The most distinctive residue at this site is an arginine on a β-strand, offering both a charged tip and a long, greasy stem. It belongs to a tRNA ligase phosphodiesterase domain-containing protein, and the binder is a 113-residue nanobody. All structures and binding outcomes here are computational estimates, and none has been measured.

Target: MQPSTSKGILWGVIQSPLTIPKRYPYGTPHHITLQFGVEREDWKHLEGVEFQASTLYEAWNSKIQAMTVRIPPSIPCQIKTPHISISWRDGVKPYESNLMLASEFDSQIIVSAYKFKIEFLEWIA

Starting nanobody: DVQLVESGGGLVQPGGSLRLSCAASESIIGTNDMAWYRQGPGEQRELVAVILIDGRLIYADSVKGRFTISRDNAKNMVYLLMSNLRPEDTAVYYCNRLDGGPWGQGTQVTVSS

This is the structural model for those sequences.
């Protein structure tokens, strides 16, 4: 019959310790979003693939802190500025990193690299 | 494929200045985040300065206040103005897109006491 409908996020889940100091009290650095709102069947072949991403710059504003990364060209990513959310203030959501990165932020270059494993997060209806 | 040609390197005394230039074979400078990298003897290539599409500038701590990245979209050029140079700035300097790509030959900067 028809395959299951679109329901989720393809992401790289961090496999190595994050060494960048947190600026805010909340935050559990977890992943880089690669594909948002996609069909699992179209991306299933990437599940379990491991990759390394090197850091480019840390970015932060008054509410949230993120680290932008370079995704290897072999890893498909629809996100204009791939990043991992690091920490945030109370009541802030980690997706607000996307808003910050499209707006004003303070920044600095940090030289590091982290390992990731591709997983798929299915949305629950 | 994009080809990048770095130039402007040379031998300079500590405290001196150099201006590096980067020419791209394709019209990519105004439509990409661009960066300068450097690689010292026996070291890995490291990110030094970034110019984002929207014009924001980002620097490594080791060069803040001494280096200035800029670009000229009409000439398809990126520049790195280096001042108050130190021996530890000795390296081959490369430009590229921030997300990487084929590397040019680079340009050697040597700061000799």
């Amino acid at each position: 019959m028809q395959p299951s409908t679109s329901k989720g996020i393809l992401w790289g889940v961090i496999q190595s310790p994050l060494t960048i100091p947190k600026r805010y009290p909340y935050g559990t650095p977890h992943h880089i979003t690669l594909q948002f709102g996609v069909e699992r069947e179209d991306w299933k072949h990437l599940e379990g693939v491991e990759f390394q991403a090197s850091t480019l710059y840390e970015a932060w504003n008054s509410k949230i802190q993120a680290m932008t990364v370079r995704i290897p060209p072999s890893i498909p990513c629809q996100i204009k500025t791939p990043h991992i959310s690091i920490s945030w203030r109370d009541g802030v959501k980690p997706y607000e990193s996307n808003l910050m990165l499209a707006s004003e932020f303070d920044s600095q270059i940090i030289v590091s690299a982290y390992k990731f494993k591709i997983e798929f997060l299915e949305w629950i209806a | 494929d994009v080809q990048l040609v770095e130039s402007g390197g040379g031998l300079v005394q500590p405290g001196g200045s150099l201006r590096l230039s980067c020419a791209a074979s394709e019209s990519i400078i105004g439509t990409n985040d661009m960066a300068w990298y450097r690689q010292g003897p026996g070291e890995q290539r490291e990110l030094v300065a970034v110019i984002l599409i929207d014009g924001r500038l980002i620097y490594a701590d080791s060069v803040k206040g001494r280096f200035t990245i800029s670009r000229d979209n009409a000439k398809n050029m990126v520049y790195l103005l280096m001042s108050n140079l130190r021996p530890e700035d000795t390296a081959v300097y490369y430009c590229n897109r921030l997300d990487g790509g084929p590397w040019g030959q680079g340009t050697q900067v040597t700061v000799s006491s």

Numbering is sequential along each chain, with no antibody scheme. That arginine is target R70, near a hydrophobic strand patch formed by L56, Y57 and I109. Every change is in the nanobody, and each mutant is compared with the baseline, the leading design at that point.

## Y59L

If Y59L goes ahead, the baseline is predicted to be matched as a binder, so it stays. Y59 in CDR2 only grazes target I109, as does leucine. Binder I58 picks up contact with I109, to no clear benefit.

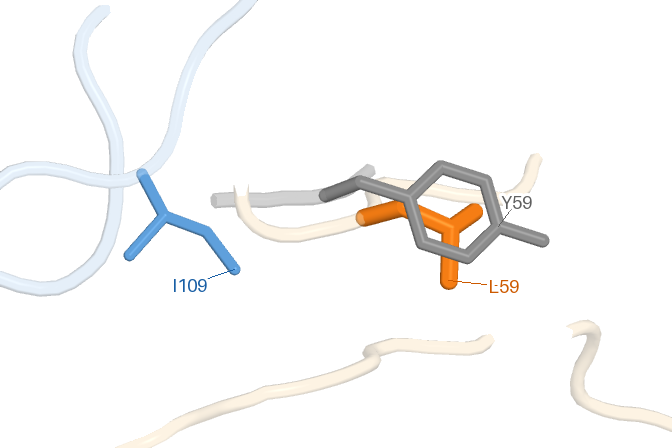
Y59L beside target I109, with the old side chain gray, the new one orange and target residues blue. Dashes in these pictures mark polar contacts in a single prediction; the discussion ignores those that don't recur across predictions.

## I53G and I58G

I53G with I58G is expected to weaken binding, and both are dropped. In CDR2, I53 has no consistent partner, while I58 lies against target Y57, S107 and Q108. The mutant cannot be placed reliably. Lost I58 packing is a plausible cause, but two glycines could also loosen the loop.

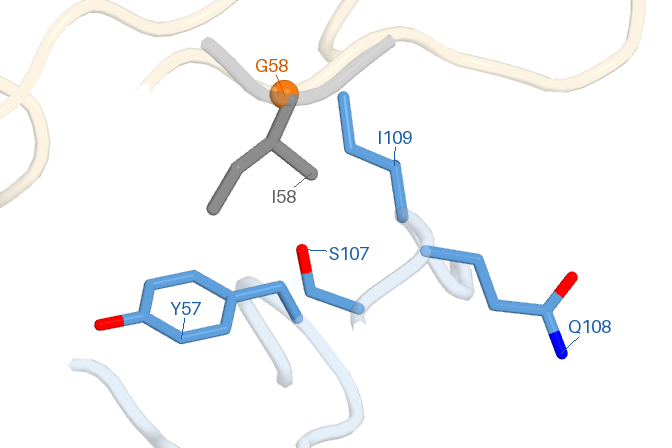
I58G overlaid on the baseline pose, with target Y57, S107, Q108 and I109.

## G100E

In the G100E mutant, the predicted interaction is preserved, and the baseline stands. G100 in CDR3 just brushes target R70, whereas glutamate rests against it and forms a salt bridge. Exposed charge pairs often barely repay the cost of shedding water, which may explain the tie.

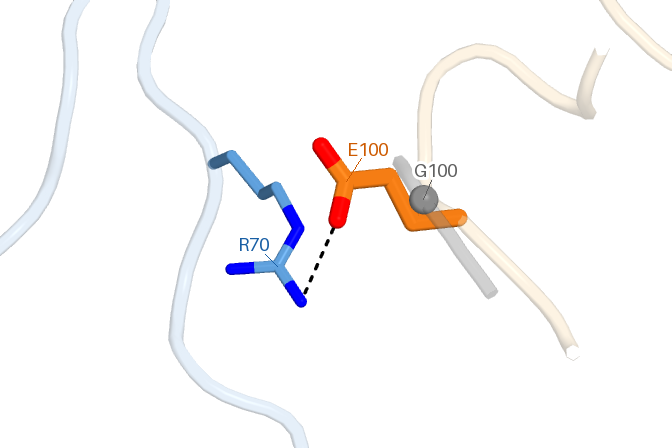
G100E beside target R70.

## V50L and R56N

What V50L plus R56N does, basically, is leave predicted binding as it was, so neither is kept. In CDR2, position 50 trades a glancing touch on target I109 for packing against Y57. Asparagine 56 still meets target F105 but loses arginine's hydrogen bond to the S103 backbone. Binder Y59 and K64 gain hydrogen bonds to the backbone of target I109 and S107, respectively. Gains and losses may cancel.

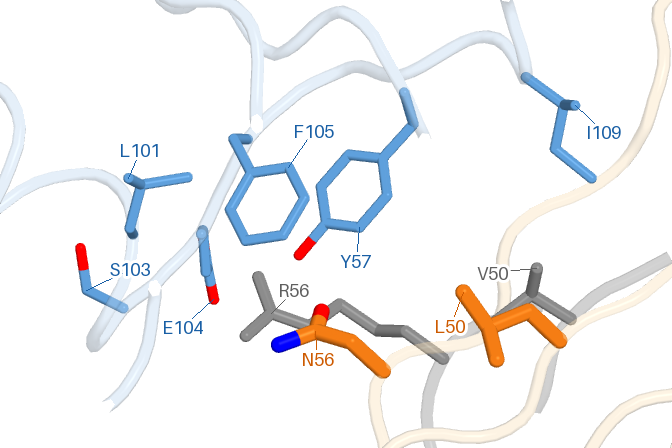
V50L and R56N with target Y57, L101, S103, E104, F105 and I109.

## R56F and L98R

Note: R56F with L98R is expected to weaken the complex, and the pair is discarded. No dependable pose emerges. Phenylalanine cannot make R56's hydrogen bond to target S103, and arginine puts a charge where CDR3's L98 sits against target L56 and Y57. Since R56N loses that bond in a tolerated mutant, I suspect the charge, though neither change is isolated.

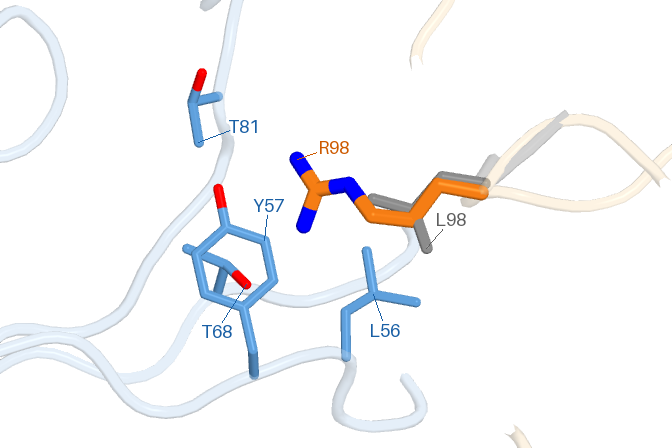
L98R overlaid on the baseline pose, with target L56, Y57, T68 and T81.

## L52N

If L52N goes ahead, the baseline is predicted to remain the better binder, so leucine stays. L52 in CDR2 leans on the ring of target Y57, and with asparagine the binding mode becomes uncertain. In this pose, a polar amide is probably a poor substitute for that hydrophobic contact.

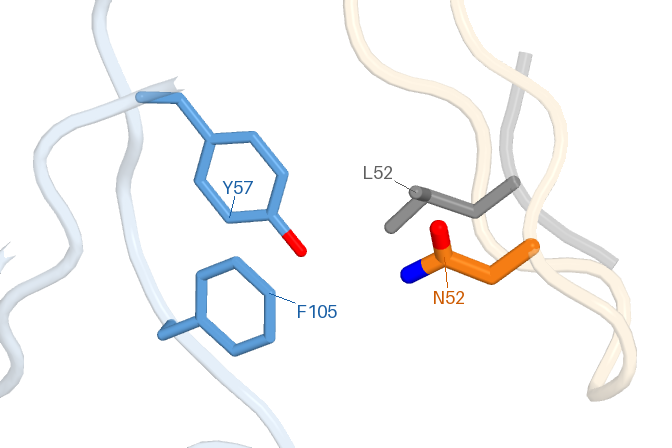
L52N near target Y57 and F105.

## R56K and D99P

R56K with D99P is expected to improve binding greatly, and this mutant becomes the baseline. The pose shifts. Lysine 56 still rests against target F105 but hydrogen-bonds to its backbone instead of S103's. In CDR3, D99's backbone bond to target R70 gives way to proline packing against target P82.

Binder N96 and the G101 backbone now hydrogen-bond to R70, while binder I58 moves from target Q108 to I109. Proline may stiffen CDR3 into a suitable shape, but the two changes share the credit.

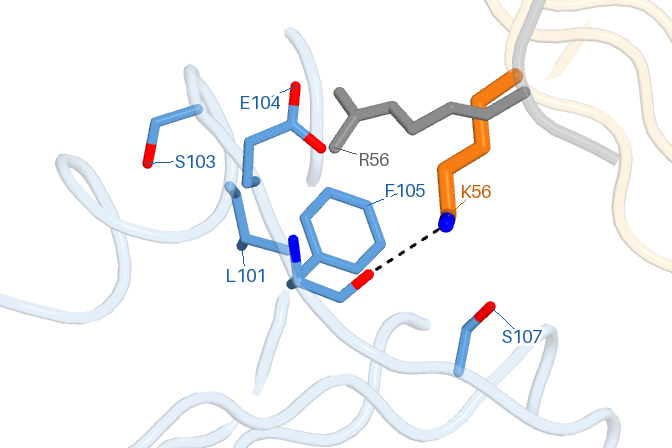
R56K with target L101, S103, E104, F105 and S107.

## R97Q and G101W

In the R97Q/G101W mutant, the predicted interaction is weakened, so neither change stays. In CDR3, position 97 loses its faint contact with target R70, and tryptophan only skims R70 where G101 made a backbone hydrogen bond. Binder N96 also loses its bond to R70, and P99 slides from target P82 onto R70. The bulky ring may be disturbing the loop, though R97Q could contribute.

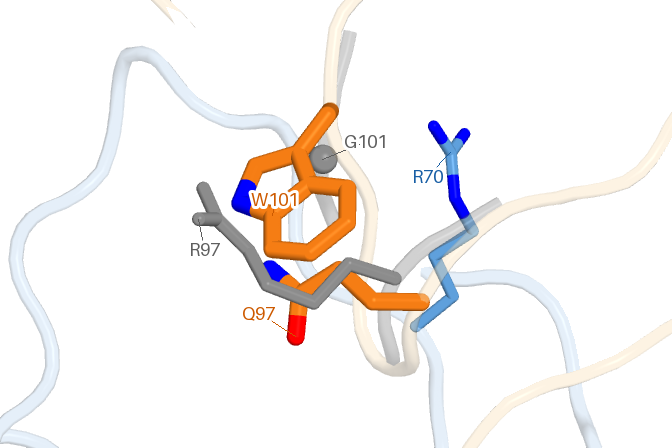
R97Q and G101W beside target R70.

## Y59L on the current baseline

What Y59L does here is leave predicted binding as it was, so tyrosine stays. Either side chain makes only marginal contact with target I109, suggesting that position 59 is peripheral in both poses.

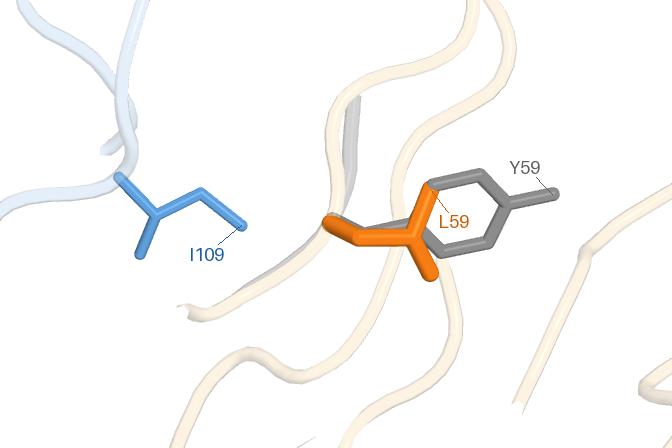
Y59L next to target I109.

## L98M and G101R

Note: L98M with G101R is expected to weaken the complex severely, and both are dropped. L98 had been nestled against target L56, with the G101 backbone bonded to target R70, but the mutant has no trustworthy pose. Methionine is a fairly mild substitution, so I suspect the bulk and positive charge added beside R70, although the pair leaves that open.

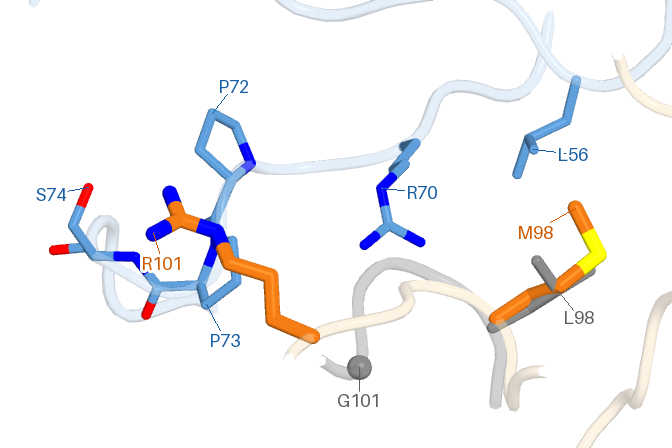
L98M and G101R overlaid on the baseline pose, with target L56, R70, P72, P73 and S74.

## K56L and G100M

If K56L and G100M go ahead, the baseline is predicted to be much the better binder, so it is retained. The mutant cannot be positioned with confidence. Leucine cannot reproduce K56's hydrogen bond to the target F105 backbone, and methionine adds a long side chain where G100 skirts target R70, I71 and P73. Either could be responsible.

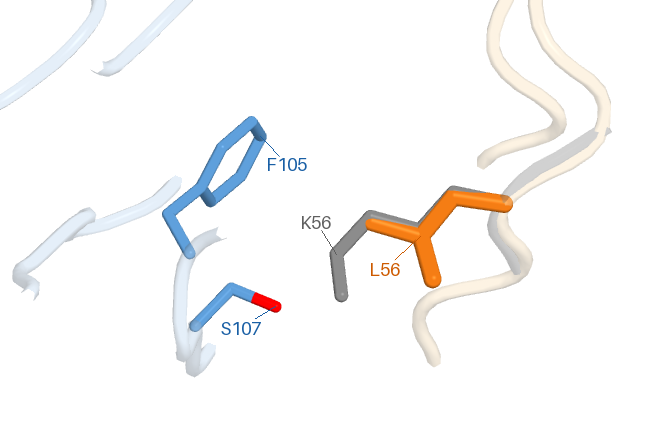
K56L overlaid on the baseline pose, with target F105 and S107.

## I58F

I58F is expected to weaken binding sharply and is not kept. Isoleucine fits among target Y57, S107 and I109, while the phenylalanine mutant finds no convincing pose. Both residues are hydrophobic, so shape is the likely issue: a broad, rigid ring may not fit where a compact branched chain does.

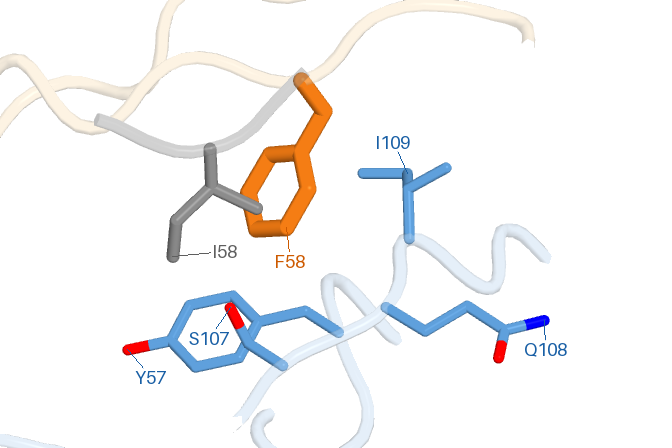
I58F with target Y57, S107, Q108 and I109.

## L52N on the current baseline

In the L52N mutant, the predicted interaction is now greatly strengthened, making it the new baseline. Leucine's packing against target Y57 gives way to light contacts with Y57, L101 and F105. The gains come elsewhere: D33 in CDR1 hydrogen-bonds to target T81, and binder I53 settles against target K80.

The same change was unfavorable before R56K and D99P. Perhaps the original pose depends on leucine, while the shifted one can use a smaller residue to settle against the target's K80–T81 loop.

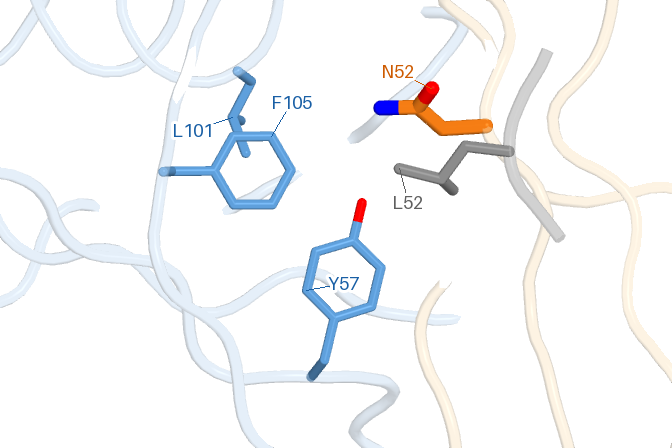
L52N with target Y57, L101 and F105.

## K56R and P99H

What K56R plus P99H does is reduce predicted binding drastically, so the baseline holds. Arginine still contacts target F105 but switches its hydrogen bond back to the S103 backbone. Histidine lies against target T81 and P82, without the backbone bond P99 by now makes to target I71.

The backbones of binder R97, L98 and G100 gain bonds to target R70, but the D33–T81, I53–K80 and N96–R70 contacts (binder first) disappear. The extra bonds apparently cannot make up for the lost arrangement.

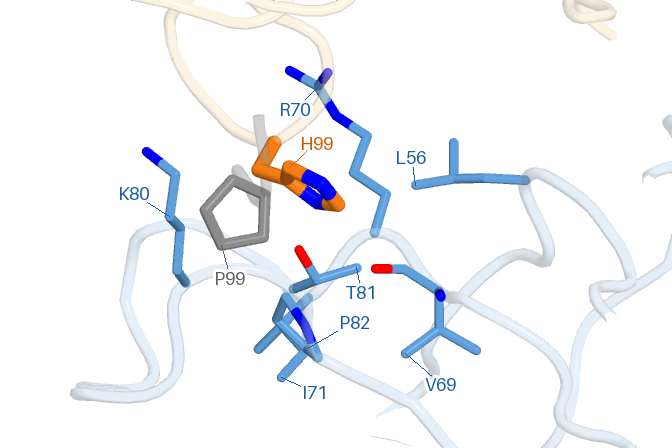
P99H with target L56, V69, R70, I71, K80, T81 and P82.

## Y59F

Note: Y59F is expected to leave the complex about as stable as before, and it is not adopted. Phenylalanine grazes target I109 just as tyrosine does, so the hydroxyl seems dispensable.

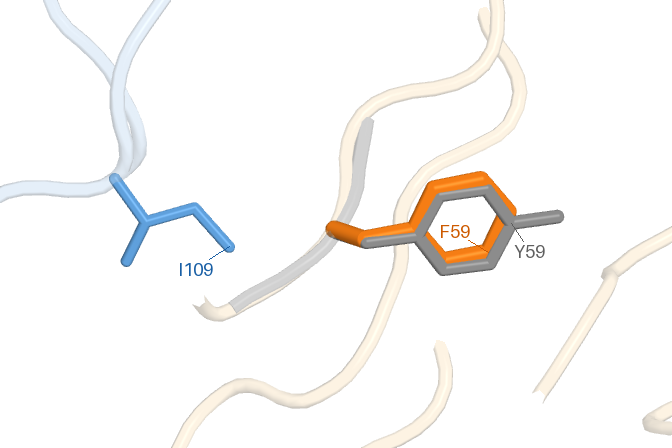
Y59F beside target I109.

## G100N

If G100N goes ahead, the baseline is predicted to be outperformed, so this mutant replaces it. Glycine only brushes target R70, I71 and P73. Asparagine sits against I71 and hydrogen-bonds to the backbone of target I75, while binder L98 gains contact with R70. A short amide seems well suited to this loop's exposed backbone, a bond that neither glycine nor methionine has the side chain to match.

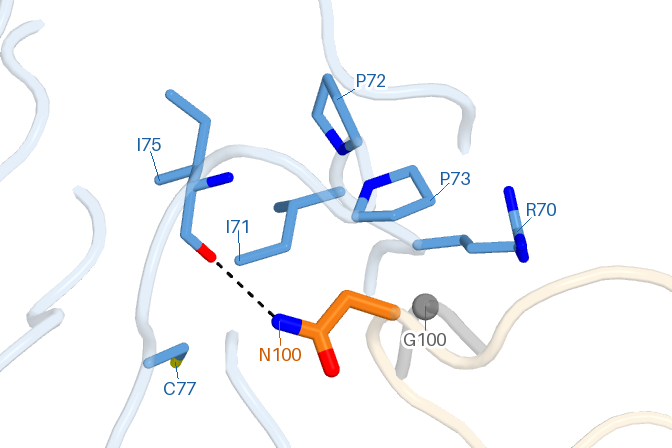
G100N with target R70, I71, P72, P73, I75 and C77.

## T31I

T31I is expected to leave binding as is, so threonine stays. This CDR1 position only just reaches target K80 with either residue, which probably leaves the extra hydrophobic surface little to cover.

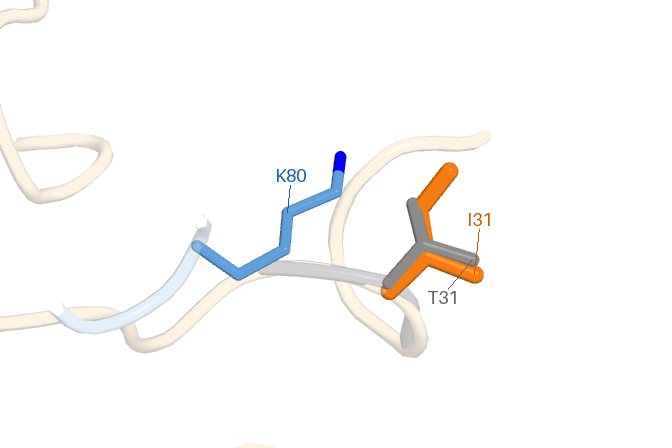
T31I near target K80.

## What this target wants

The best design overall carries L52N, R56K, D99P and G100N, and is predicted to bind far better than the start, with a confidently modelled interface.

Final nanobody: DVQLVESGGGLVQPGGSLRLSCAASESIIGTNDMAWYRQGPGEQRELVAVINIDGKLIYADSVKGRFTISRDNAKNMVYLLMSNLRPEDTAVYYCNRLPNGPWGQGTQVTVSS

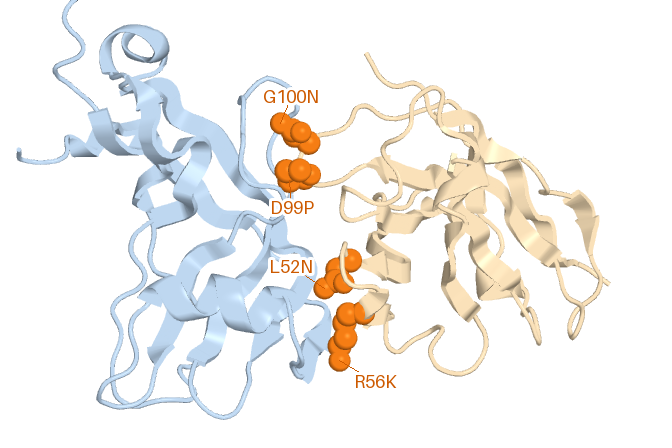
The whole final complex, with the target pale blue, the binder pale orange and side chains that differ from the start as orange spheres.

The predictions favor a CDR3 that wraps target R70, with hydrogen bonds from binder N96 and the G101 backbone and packing from L98 and framework W103. Proline at binder 99 meets target P82 and the I71 backbone, and a short amide at 100 reaches the target I75 backbone.

Over the target's L56, Y57 and I109 patch, they favor aliphatic side chains at binder 47, 50, 58 and 98. Lysine at binder 56 suits target F105 and its backbone, although its benefit is only seen together with P99. In that background, asparagine is preferred at 52, with binder D33 and I53 engaging target T81 and K80. Binder 31 and 59 look indifferent to the changes tried.

The clearest thing to avoid is phenylalanine at binder 58. Glycines at 53 and 58, hydrophobic residues at 56, arginine at 98, histidine at 99 and bulk at 101 are also suspect, though each is tried only in a pair. As L52N shows, a change's predicted value can reverse once the pose moves.